Engineer: The target is an RpiR family transcriptional regulator from Thermoanaerobacterium sp. RBIITD.

Target sequence: MTASEVAKDLNISQASISRFCTLLGYHGYSDFLRHLKEYVRQEITTPERLKYINNDEGIIDIINSEKTNADELKYIINQKSYKELVKKIINAKNLVLLSARMSATLLPYIFYILNKIRGGITCVTPGTSLWDSINLLNPKETQIITIIFPRYPNILINKLDELGKKGFSVAAITDRMFSPVINFANPIIIVPITNISIFDVYSTPMLFFNLLLRDVAKGIKEIDERFKEIDEYEQKNNIYFTED

Starting minibinder: MTFMDVLKEIFRIIQRYDKIIEEEGYGEESEAKRRELADEYYERLDLLRDPEIFAELDRVLNQ

This is the structural model for those sequences.
């Protein structure tokens, strides 16, 4: 059965079928069907990743996949949940950036930008005393922002479940509609990633956070004065290269 | 139930989910509805473990 036949039966466009597959975390209808087969067989994706090492044509597919993912950001930034996330980041007394494993590699970028915009930010990853002590924070004064992408670390899922049960407000950025965090977080923002490479591709998530934090900055009172102070410090201390 | 029936039900679930997101967003207001649909989605995926349905899926992919 083709995507056109499914679309006709559901009385929707073929473009809608393609978009639904992207929201599910797949690269079109054919990719969705192929992954259904893999899901049933419980196949490991590692051999598929190694296949891409030996196929230069796979690089073009990765690039095209990221173009499609980046185009989805046009819709994401207009969603009600996106606007809610912006407000939560602006208004939180304490903001906790929480992640683990590969998706935690995004935290230094986010923290660098966000710290220029506002104070009261903490990055938390496994293996630190703060990971164990988050539960002691005041849930009413703390907004948790989690980033969780495949392969969805259990240590992070278990922590989010624990924090949700303790009444913490948890917002999540994840890659697909039926991510394991669906039951623990509000709001949820779906940012697609490319996972047909040896290493998952985080260029679209990186762009998403750039846009998100730009919108946060626009909502911060006296942001121009804060940036002016930062710029003056950087100039006075010769932070950046200049020619004599 | 055929593979085509399962596939149609999967996309009906996704369509309903998308409509809820359009109207209510990913916030607390829609949480229970989103959770129920996610459960239905995975129940439909489990139907693909039926050997006859799986054979049909495999045939479609090998065209």
């Amino acid at each position: 059965m083709t995507a056109s036949e499914v679309a006709k039966d559901l009385n929707i466009s073929q473009a809608s079928i393609s978009r639904f597959c992207t929201l599910l975390g797949y690269h079109g209808y054919s990719d969705f069907l192929r992954h259904l087969k893999e899901y049933v067989r419980q196949e490991i994706t590692t051999p598929e990743r190694l296949k891409y090492i030996n196929n230069d044509e796979g690089i073009i597919d990765i690039i095209n996949s990221e173009k499609t993912n980046a185009d989805e950001l046009k819709y994401i930034i207009n969603q009600k949940s996106y606007k809610e996330l912006v407000k939560k980041i602006i208004n939180a007394k304490n903001l906790v950036l929480l992640s683990a494993r590969m998706s935690a590699t995004l935290l230094p970028y986010i923290f660098y930008i966000l710290n220029k915009i506002r104070g009261g930010i903490t990055c938390v990853t496994p293996g630190t005393s703060l990971w164990d002590s988050i539960n002691l924070l005041n849930p009413k004064e703390t907004q948790i922002i989690t980033i969780i992408f495949p392969r969805y670390p259990n240590i992070l899922i278990n922590k989010l479940d624990e924090l949700g049960k303790k009444g913490f407000s948890v917002a999540a950025i994840t890659d697909r509609m039926f991510s394991p965090v669906i039951n623990f977080a509000n709001p949820i923002i779906i940012v697609p990633i490319t996972n047909i490479s040896i290493f998952d591709v985080y260029s679209t998530p990186m762009l998403f956070f750039n846009l998100l934090l730009r919108d946060v900055a626009k909502g911060i009172k006296e942001i121009d004065e804060r940036f002016k102070e930062i710029d003056e410090y950087e100039q006075k201390n010769n932070i950046y290269f200049t020619e004599d | 139930m055929t593979f085509m029936d399962v596939l149609k039900e999967i996309f009906r679930i996704i369509q309903r989910y998308d409509k809820i997101i359009e109207e209510e967003g990913y916030g607390e207001e829609s949480e229970a509805k989103r959770r129920e649909l996610a459960d239905e989605y995975y129940e439909r995926l489990d139907l693909l473990r039926d050997p006859e349905i799986f054979a049909e899926l495999d045939r479609v992919l090998n065209q």

Analyst: All structures and outcomes here are computed predictions, untested by experiment.

Engineer: If Y26Q were made in the binder, would binding suffer?

Analyst: No, predicted binding improves. In the binder's loop, tyrosine rests against target S81, I188 and I190. Glutamine still touches I188 and hydrogen bonds to its backbone, while the loop's own backbone bonds to S81 and I188. A slimmer, polar side chain probably suits this exposed target strand. Y26Q becomes the parent, the design we build on.

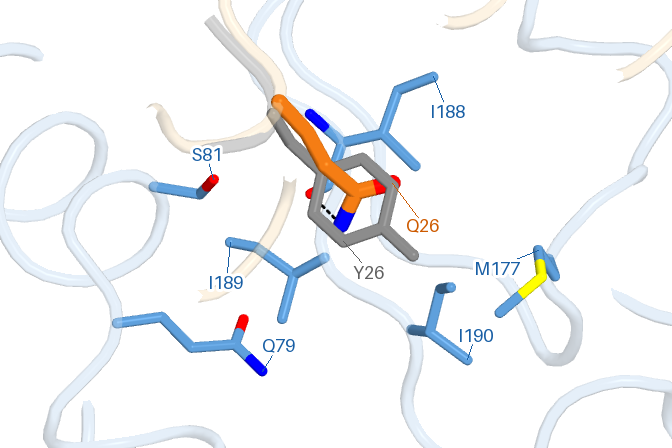
Y26Q near target S81, I188 and I190, with the old side chain gray, the new one orange and target residues blue. Only one of the repeated predictions is pictured each time, with dashes for its possible hydrogen bonds; the description keeps to bonds found in a majority of the models.

Engineer: Is R49Y a neutral change as far as binding goes?

Analyst: Yes, it's predicted to be neutral. Arginine in the binder's second helix hydrogen bonds to the backbone of target V40. Tyrosine instead lies against target Y39 and V40 and bonds to Q42, apparently an even trade. The parent stays.

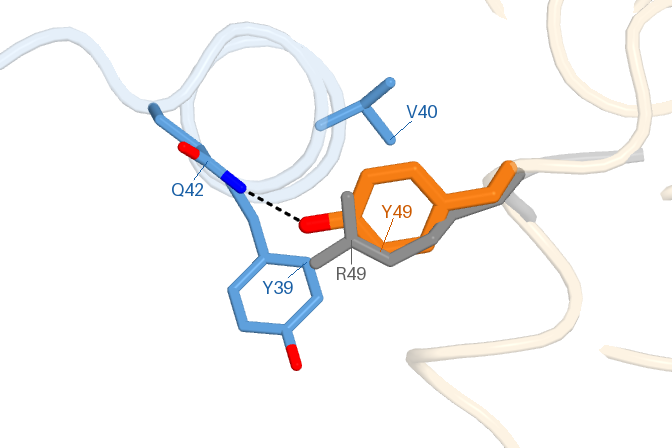
R49Y beside target Y39, V40 and Q42.

Engineer: Is the D18E/E24L/R49Y/L61A variant an upgrade or a downgrade?

Analyst: A predicted downgrade. Binder E18 keeps the salt bridge to target R19 and reaches L23, and binder Y49 meets target Y39 and V40. Position 24 loses its faint touch on target K80, and alanine at 61 no longer reaches target R34. R49Y is neutral alone, but the other mutations can't be separated. We keep the parent.

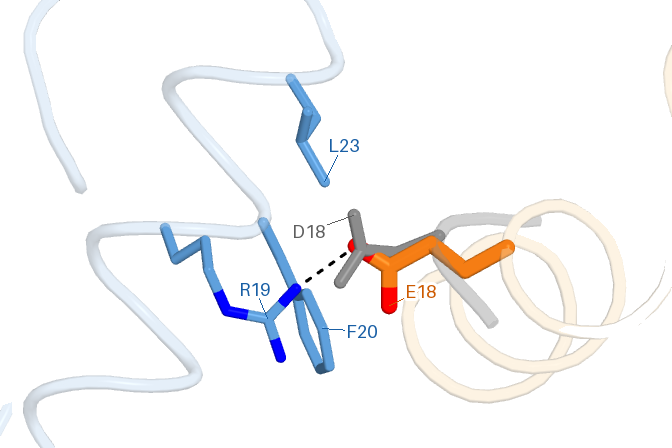
D18E with target R19, F20 and L23.

Engineer: Is I14V something I'd regret ordering?

Analyst: No, it improves modelled binding. Both residues sit in the binder's first helix against target F20, L24 and M177. Valine is a carbon smaller and may let the helix settle more comfortably, which would fit binder L7 now reaching target F32. The parent is now Y26Q/I14V.

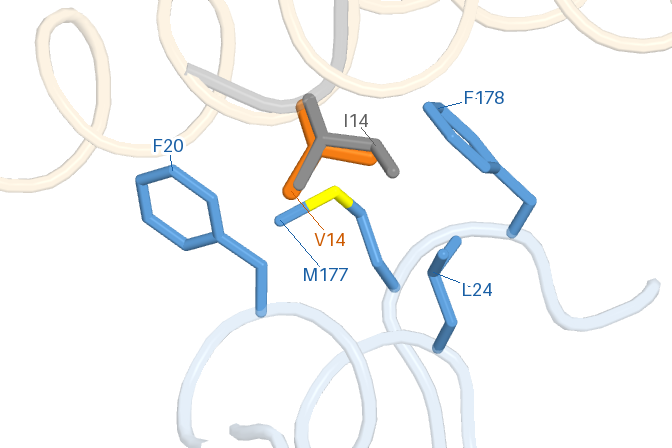
I14V among target F20, L24, M177 and F178.

Engineer: Categorise A38M: affinity-enhancing, affinity-reducing or affinity-neutral.

Analyst: Affinity-reducing, by prediction. Alanine in the second helix sits against target F178. Methionine keeps that contact and adds target I182, but binder Y42 loses both its packing and its hydrogen bond with F178. The longer side chain seems to crowd a close fit, so alanine stays.

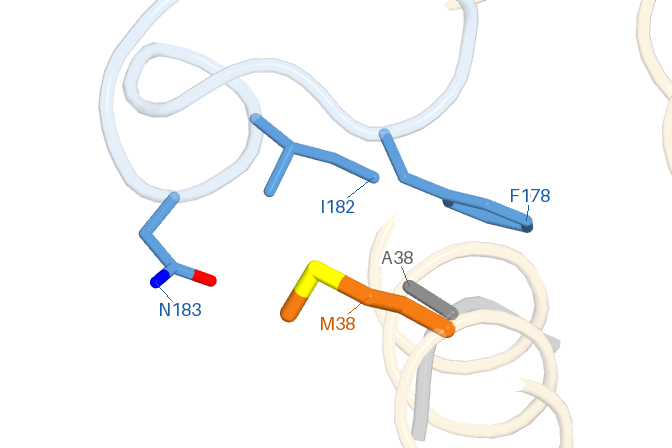
A38M next to target F178, I182 and N183.

Engineer: Would binding suffer with V14L?

Analyst: Yes, the predicted loss is large. Leucine still meets target F20 and L24 but trades M177 for F178, and binder L7 loses target F32. Given that isoleucine also trails valine, I infer a tight space, where leucine's branching farther from the backbone fits especially poorly. Valine stays.

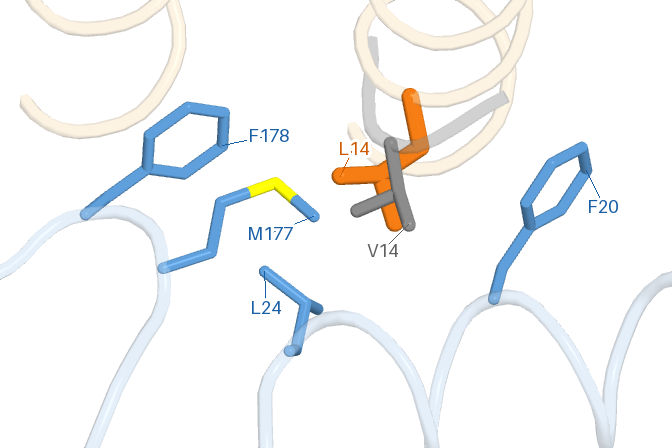
V14L amid target F20, L24, M177 and F178.

Engineer: Is F54M neutral for binding?

Analyst: No, it's predicted to be detrimental. Phenylalanine in the third helix covers target K37, V40 and R41, whereas methionine reaches only K37 and V40. A broad, rigid ring probably covers the greasy stems of those charged residues better than a flexible chain. The parent keeps F54.

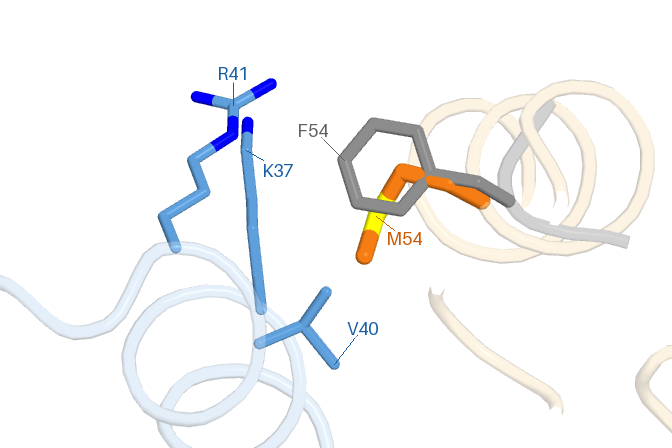
F54M alongside target K37, V40 and R41.

Engineer: Upgrade or downgrade for Q15D/Y17G/L37E/D46A?

Analyst: A steep downgrade in the predictions. Binder Y17 lies against target M177, F178 and I182, while glycine only grazes M177 and tends to destabilize helices. Position 15 keeps target F20, position 37 moves closer to target F178, and position 46 loses a marginal contact with target Y39. The missing ring is a plausible cause, though this variant doesn't isolate it. None of these is kept.

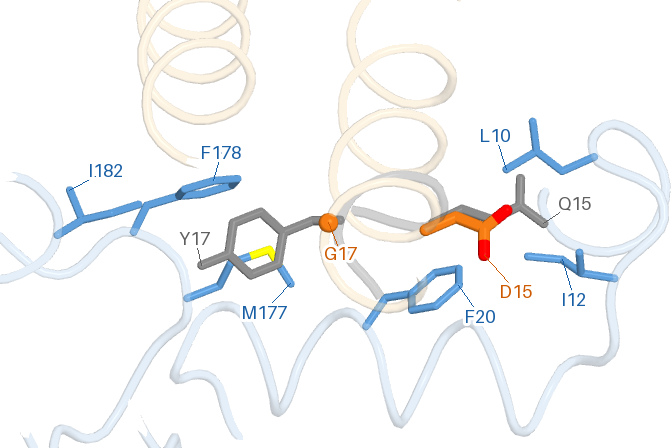
Y17G and Q15D, with target F20, M177, F178 and I182 among the residues drawn.

Engineer: Would I regret ordering Y17H?

Analyst: Probably, since predicted binding gets worse. Histidine holds on to target M177 and F178 but falls short of I182, and neighboring binder D18 loses target F20. This hydrophobic patch seems to prefer a larger, less polar ring. Tyrosine stays.

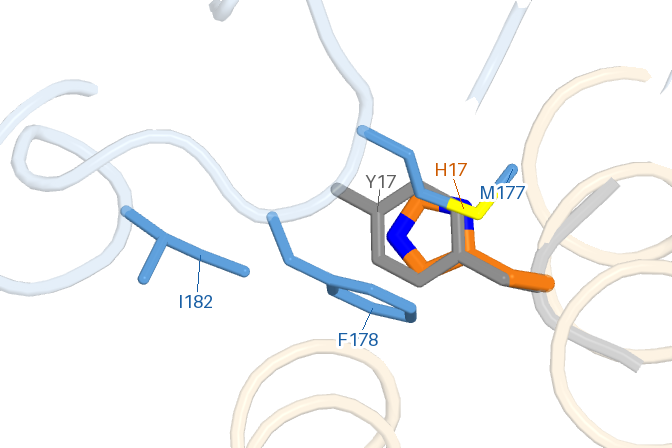
Y17H facing target M177, F178 and I182.

Engineer: Which is M4Y: affinity-enhancing, reducing or neutral?

Analyst: Affinity-neutral, as modelled. Methionine near the start of the binder touches target M1. Tyrosine does too, and also packs against and hydrogen bonds to target D9. A bond at the rim competes with water, which may be why it adds nothing clear. The parent is unchanged.

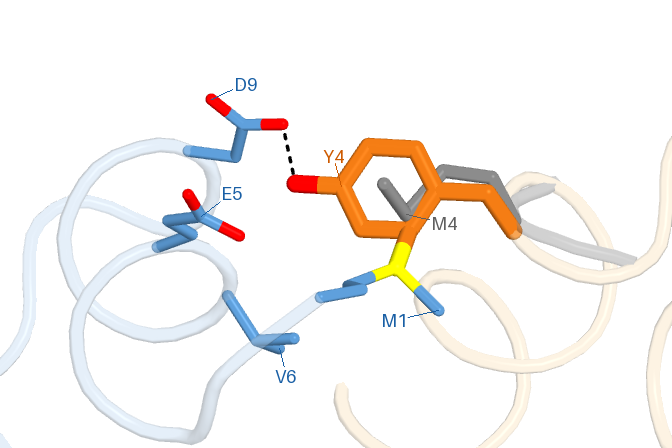
M4Y near target M1, V6 and D9.

Engineer: If E31F were made, would binding suffer?

Analyst: Yes, it's expected to. Glutamate in the second helix hydrogen bonds to target N186. Phenylalanine can't, and leans on target N183 instead. The backbone bond between binder Q26 and target I188 also goes. This asparagine-rich stretch probably prefers a hydrogen-bonding partner, and we drop the mutation.

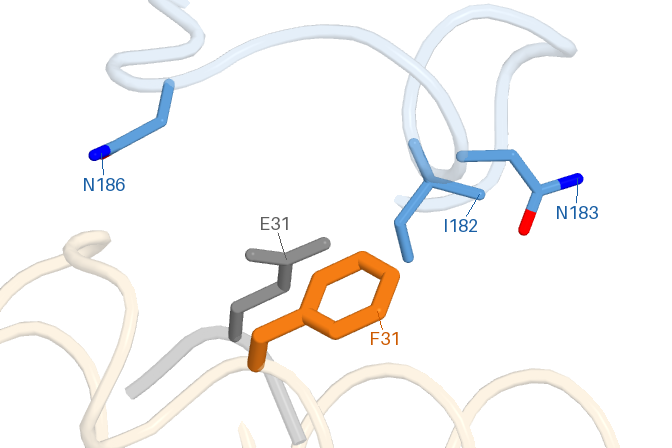
E31F beside target I182, N183 and N186.

Engineer: Is V14S a neutral change?

Analyst: No, it's predicted to be very detrimental. Serine keeps target F20 and M177 but loses L24, and puts a hydroxyl in greasy surroundings. Smaller apparently helps only while the side chain still fills the space and stays hydrophobic. We keep valine.

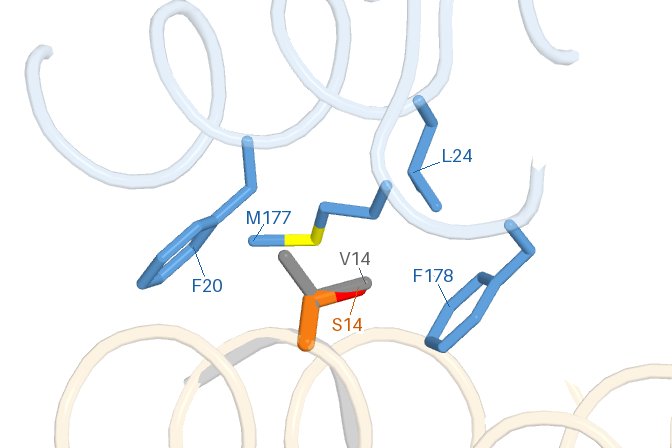
V14S surrounded by target F20, L24, M177 and F178.

Engineer: Is the reversion Q26Y an upgrade or a downgrade?

Analyst: A large predicted downgrade. Tyrosine touches target I188 but makes none of the hydrogen bonds to S81 and I188 seen with glutamine. Nearby, binder I21, E23 and E28 lose target Q79, K80 and N186 respectively, suggesting that the ring unsettles the whole loop. Glutamine stays.

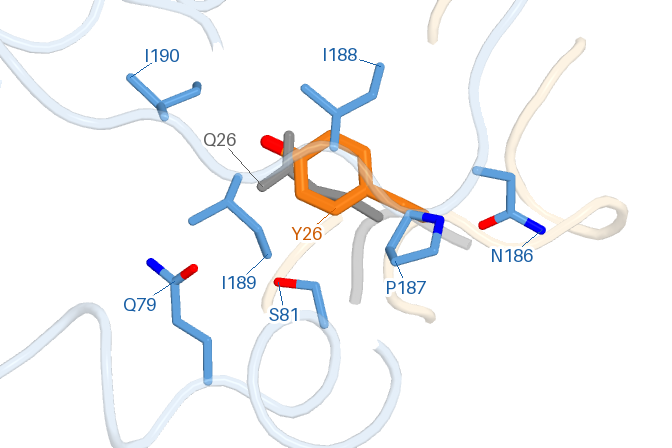
Q26Y near target Q79, S81, N186 and I188.

Engineer: Is Q26G/G27E/E31K/L57F an order I'd regret?

Analyst: Very likely, as predicted binding falls sharply. Glycine at 26 has no lasting target contact. Binder E27 bonds to target N186 but brings its negative charge close to target E84. Binder K31 gives up the N186 bond and only brushes target N183, while binder F57 meets target L36 and K37 just as leucine does. Lost anchoring and charge repulsion could both contribute, but I can't apportion the loss. The parent stands.

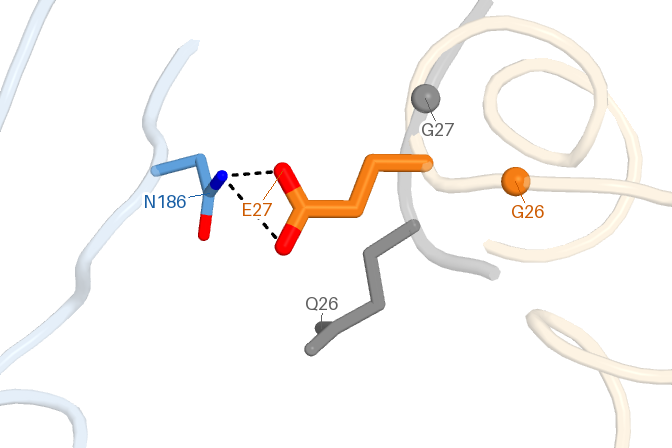
Q26G and G27E with target N186, the old binder superimposed on the new pose.

Engineer: How would you categorise D18K for affinity?

Analyst: Strongly affinity-reducing, by prediction. Aspartate in the first helix forms a salt bridge with target R19 and touches F20. Lysine loses both and contacts only target L23. A positive charge is probably unwelcome near that arginine. We don't keep it.

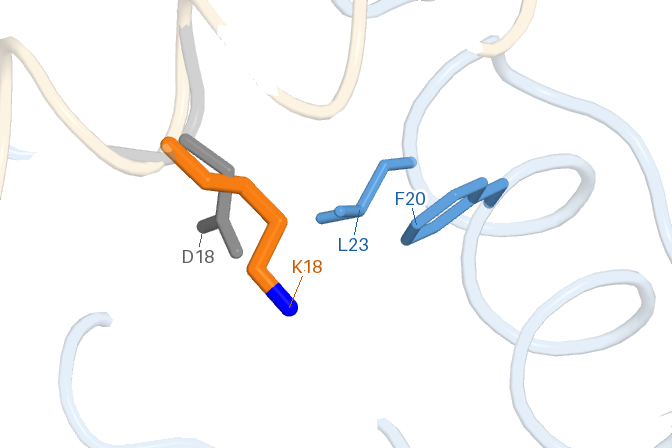
D18K with target F20 and L23, the old binder superimposed on the new pose.

Engineer: Would binding suffer with E9S/D18L/E31R/R49Y?

Analyst: No, it's predicted to improve. Binder L18 gives up the salt bridge to target R19 and nestles against F20, L23 and M177. So the bridge is dispensable here, and lysine's trouble may be its own charge and poor packing. Binder R31 replaces the bond to target N186 with bonds to the backbone of I182 and A185, and lies along N183 and F184. Arginine suits backbone carbonyls, since it can donate hydrogen bonds to several at once.

Binder Y49 touches target V40, and position 9 has no regular target contact before or after. The binder's loop loses its backbone bonds to target K80 and I188, though the Q26 side chain still holds I188. No single mutation can take the credit, and all four carry forward.

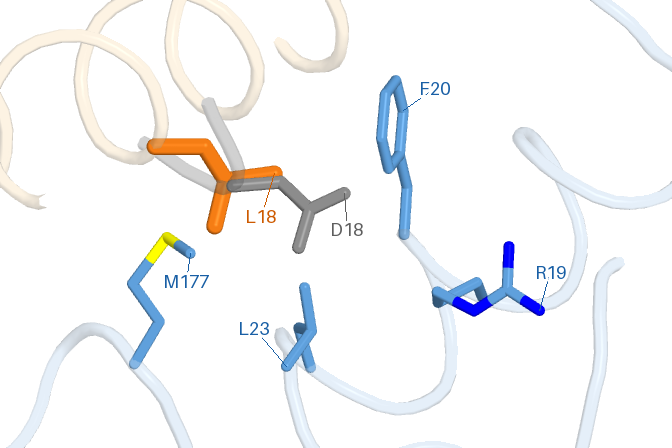
D18L among target R19, F20, L23 and M177.

Engineer: Which design comes out best overall?

Analyst: That one, E9S/I14V/D18L/Y26Q/E31R/R49Y relative to the start. Its predicted binding is far better than the starting design's, and its interface is modelled with confidence.

Final sequence: MTFMDVLKSIFRIVQRYLKIIEEEGQGEESRAKRRELADEYYERLDLLYDPEIFAELDRVLNQ

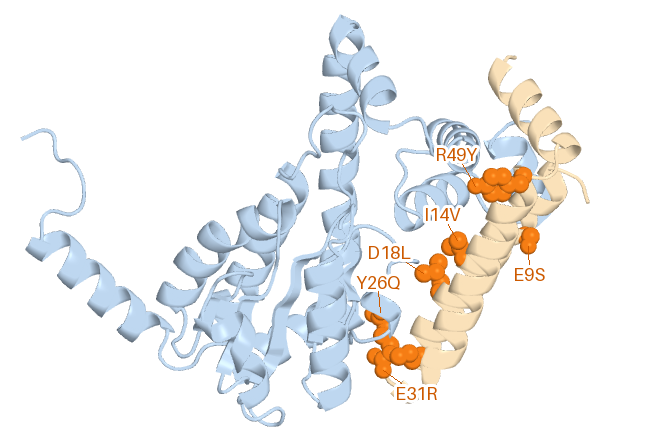
The whole final complex, with the target pale blue, the binder pale orange and side chains that differ from the start as orange spheres.

Engineer: So what does this target want from a binder?

Analyst: The predictions favor a closely fitted hydrophobic core with hydrogen bonds along one edge. In the first helix, binder L7 and F11 meet the patch around target Y29 and F32, though neither is varied here. Position 14 does best with compact valine against target F20, L24 and M177, and position 17 with tyrosine across target M177, F178 and I182. Leucine at 18 extends that surface, with support only in combination.

Farther along, they favor glutamine at binder 26 for the backbone of target I188, and a hydrogen-bonding side chain at 31, arginine in the best combination. Binder 38 should stay small beside target F178, and 54 aromatic over target K37 and V40. Positions 4 and 49 tolerate tyrosine without a clear gain.

The changes to avoid, by these predictions, are leucine or serine at 14, a smaller residue at 17, lysine at 18, tyrosine at 26, phenylalanine at 31 and methionine at 38 or 54. An added contact appears to be worth little if it displaces its neighbors.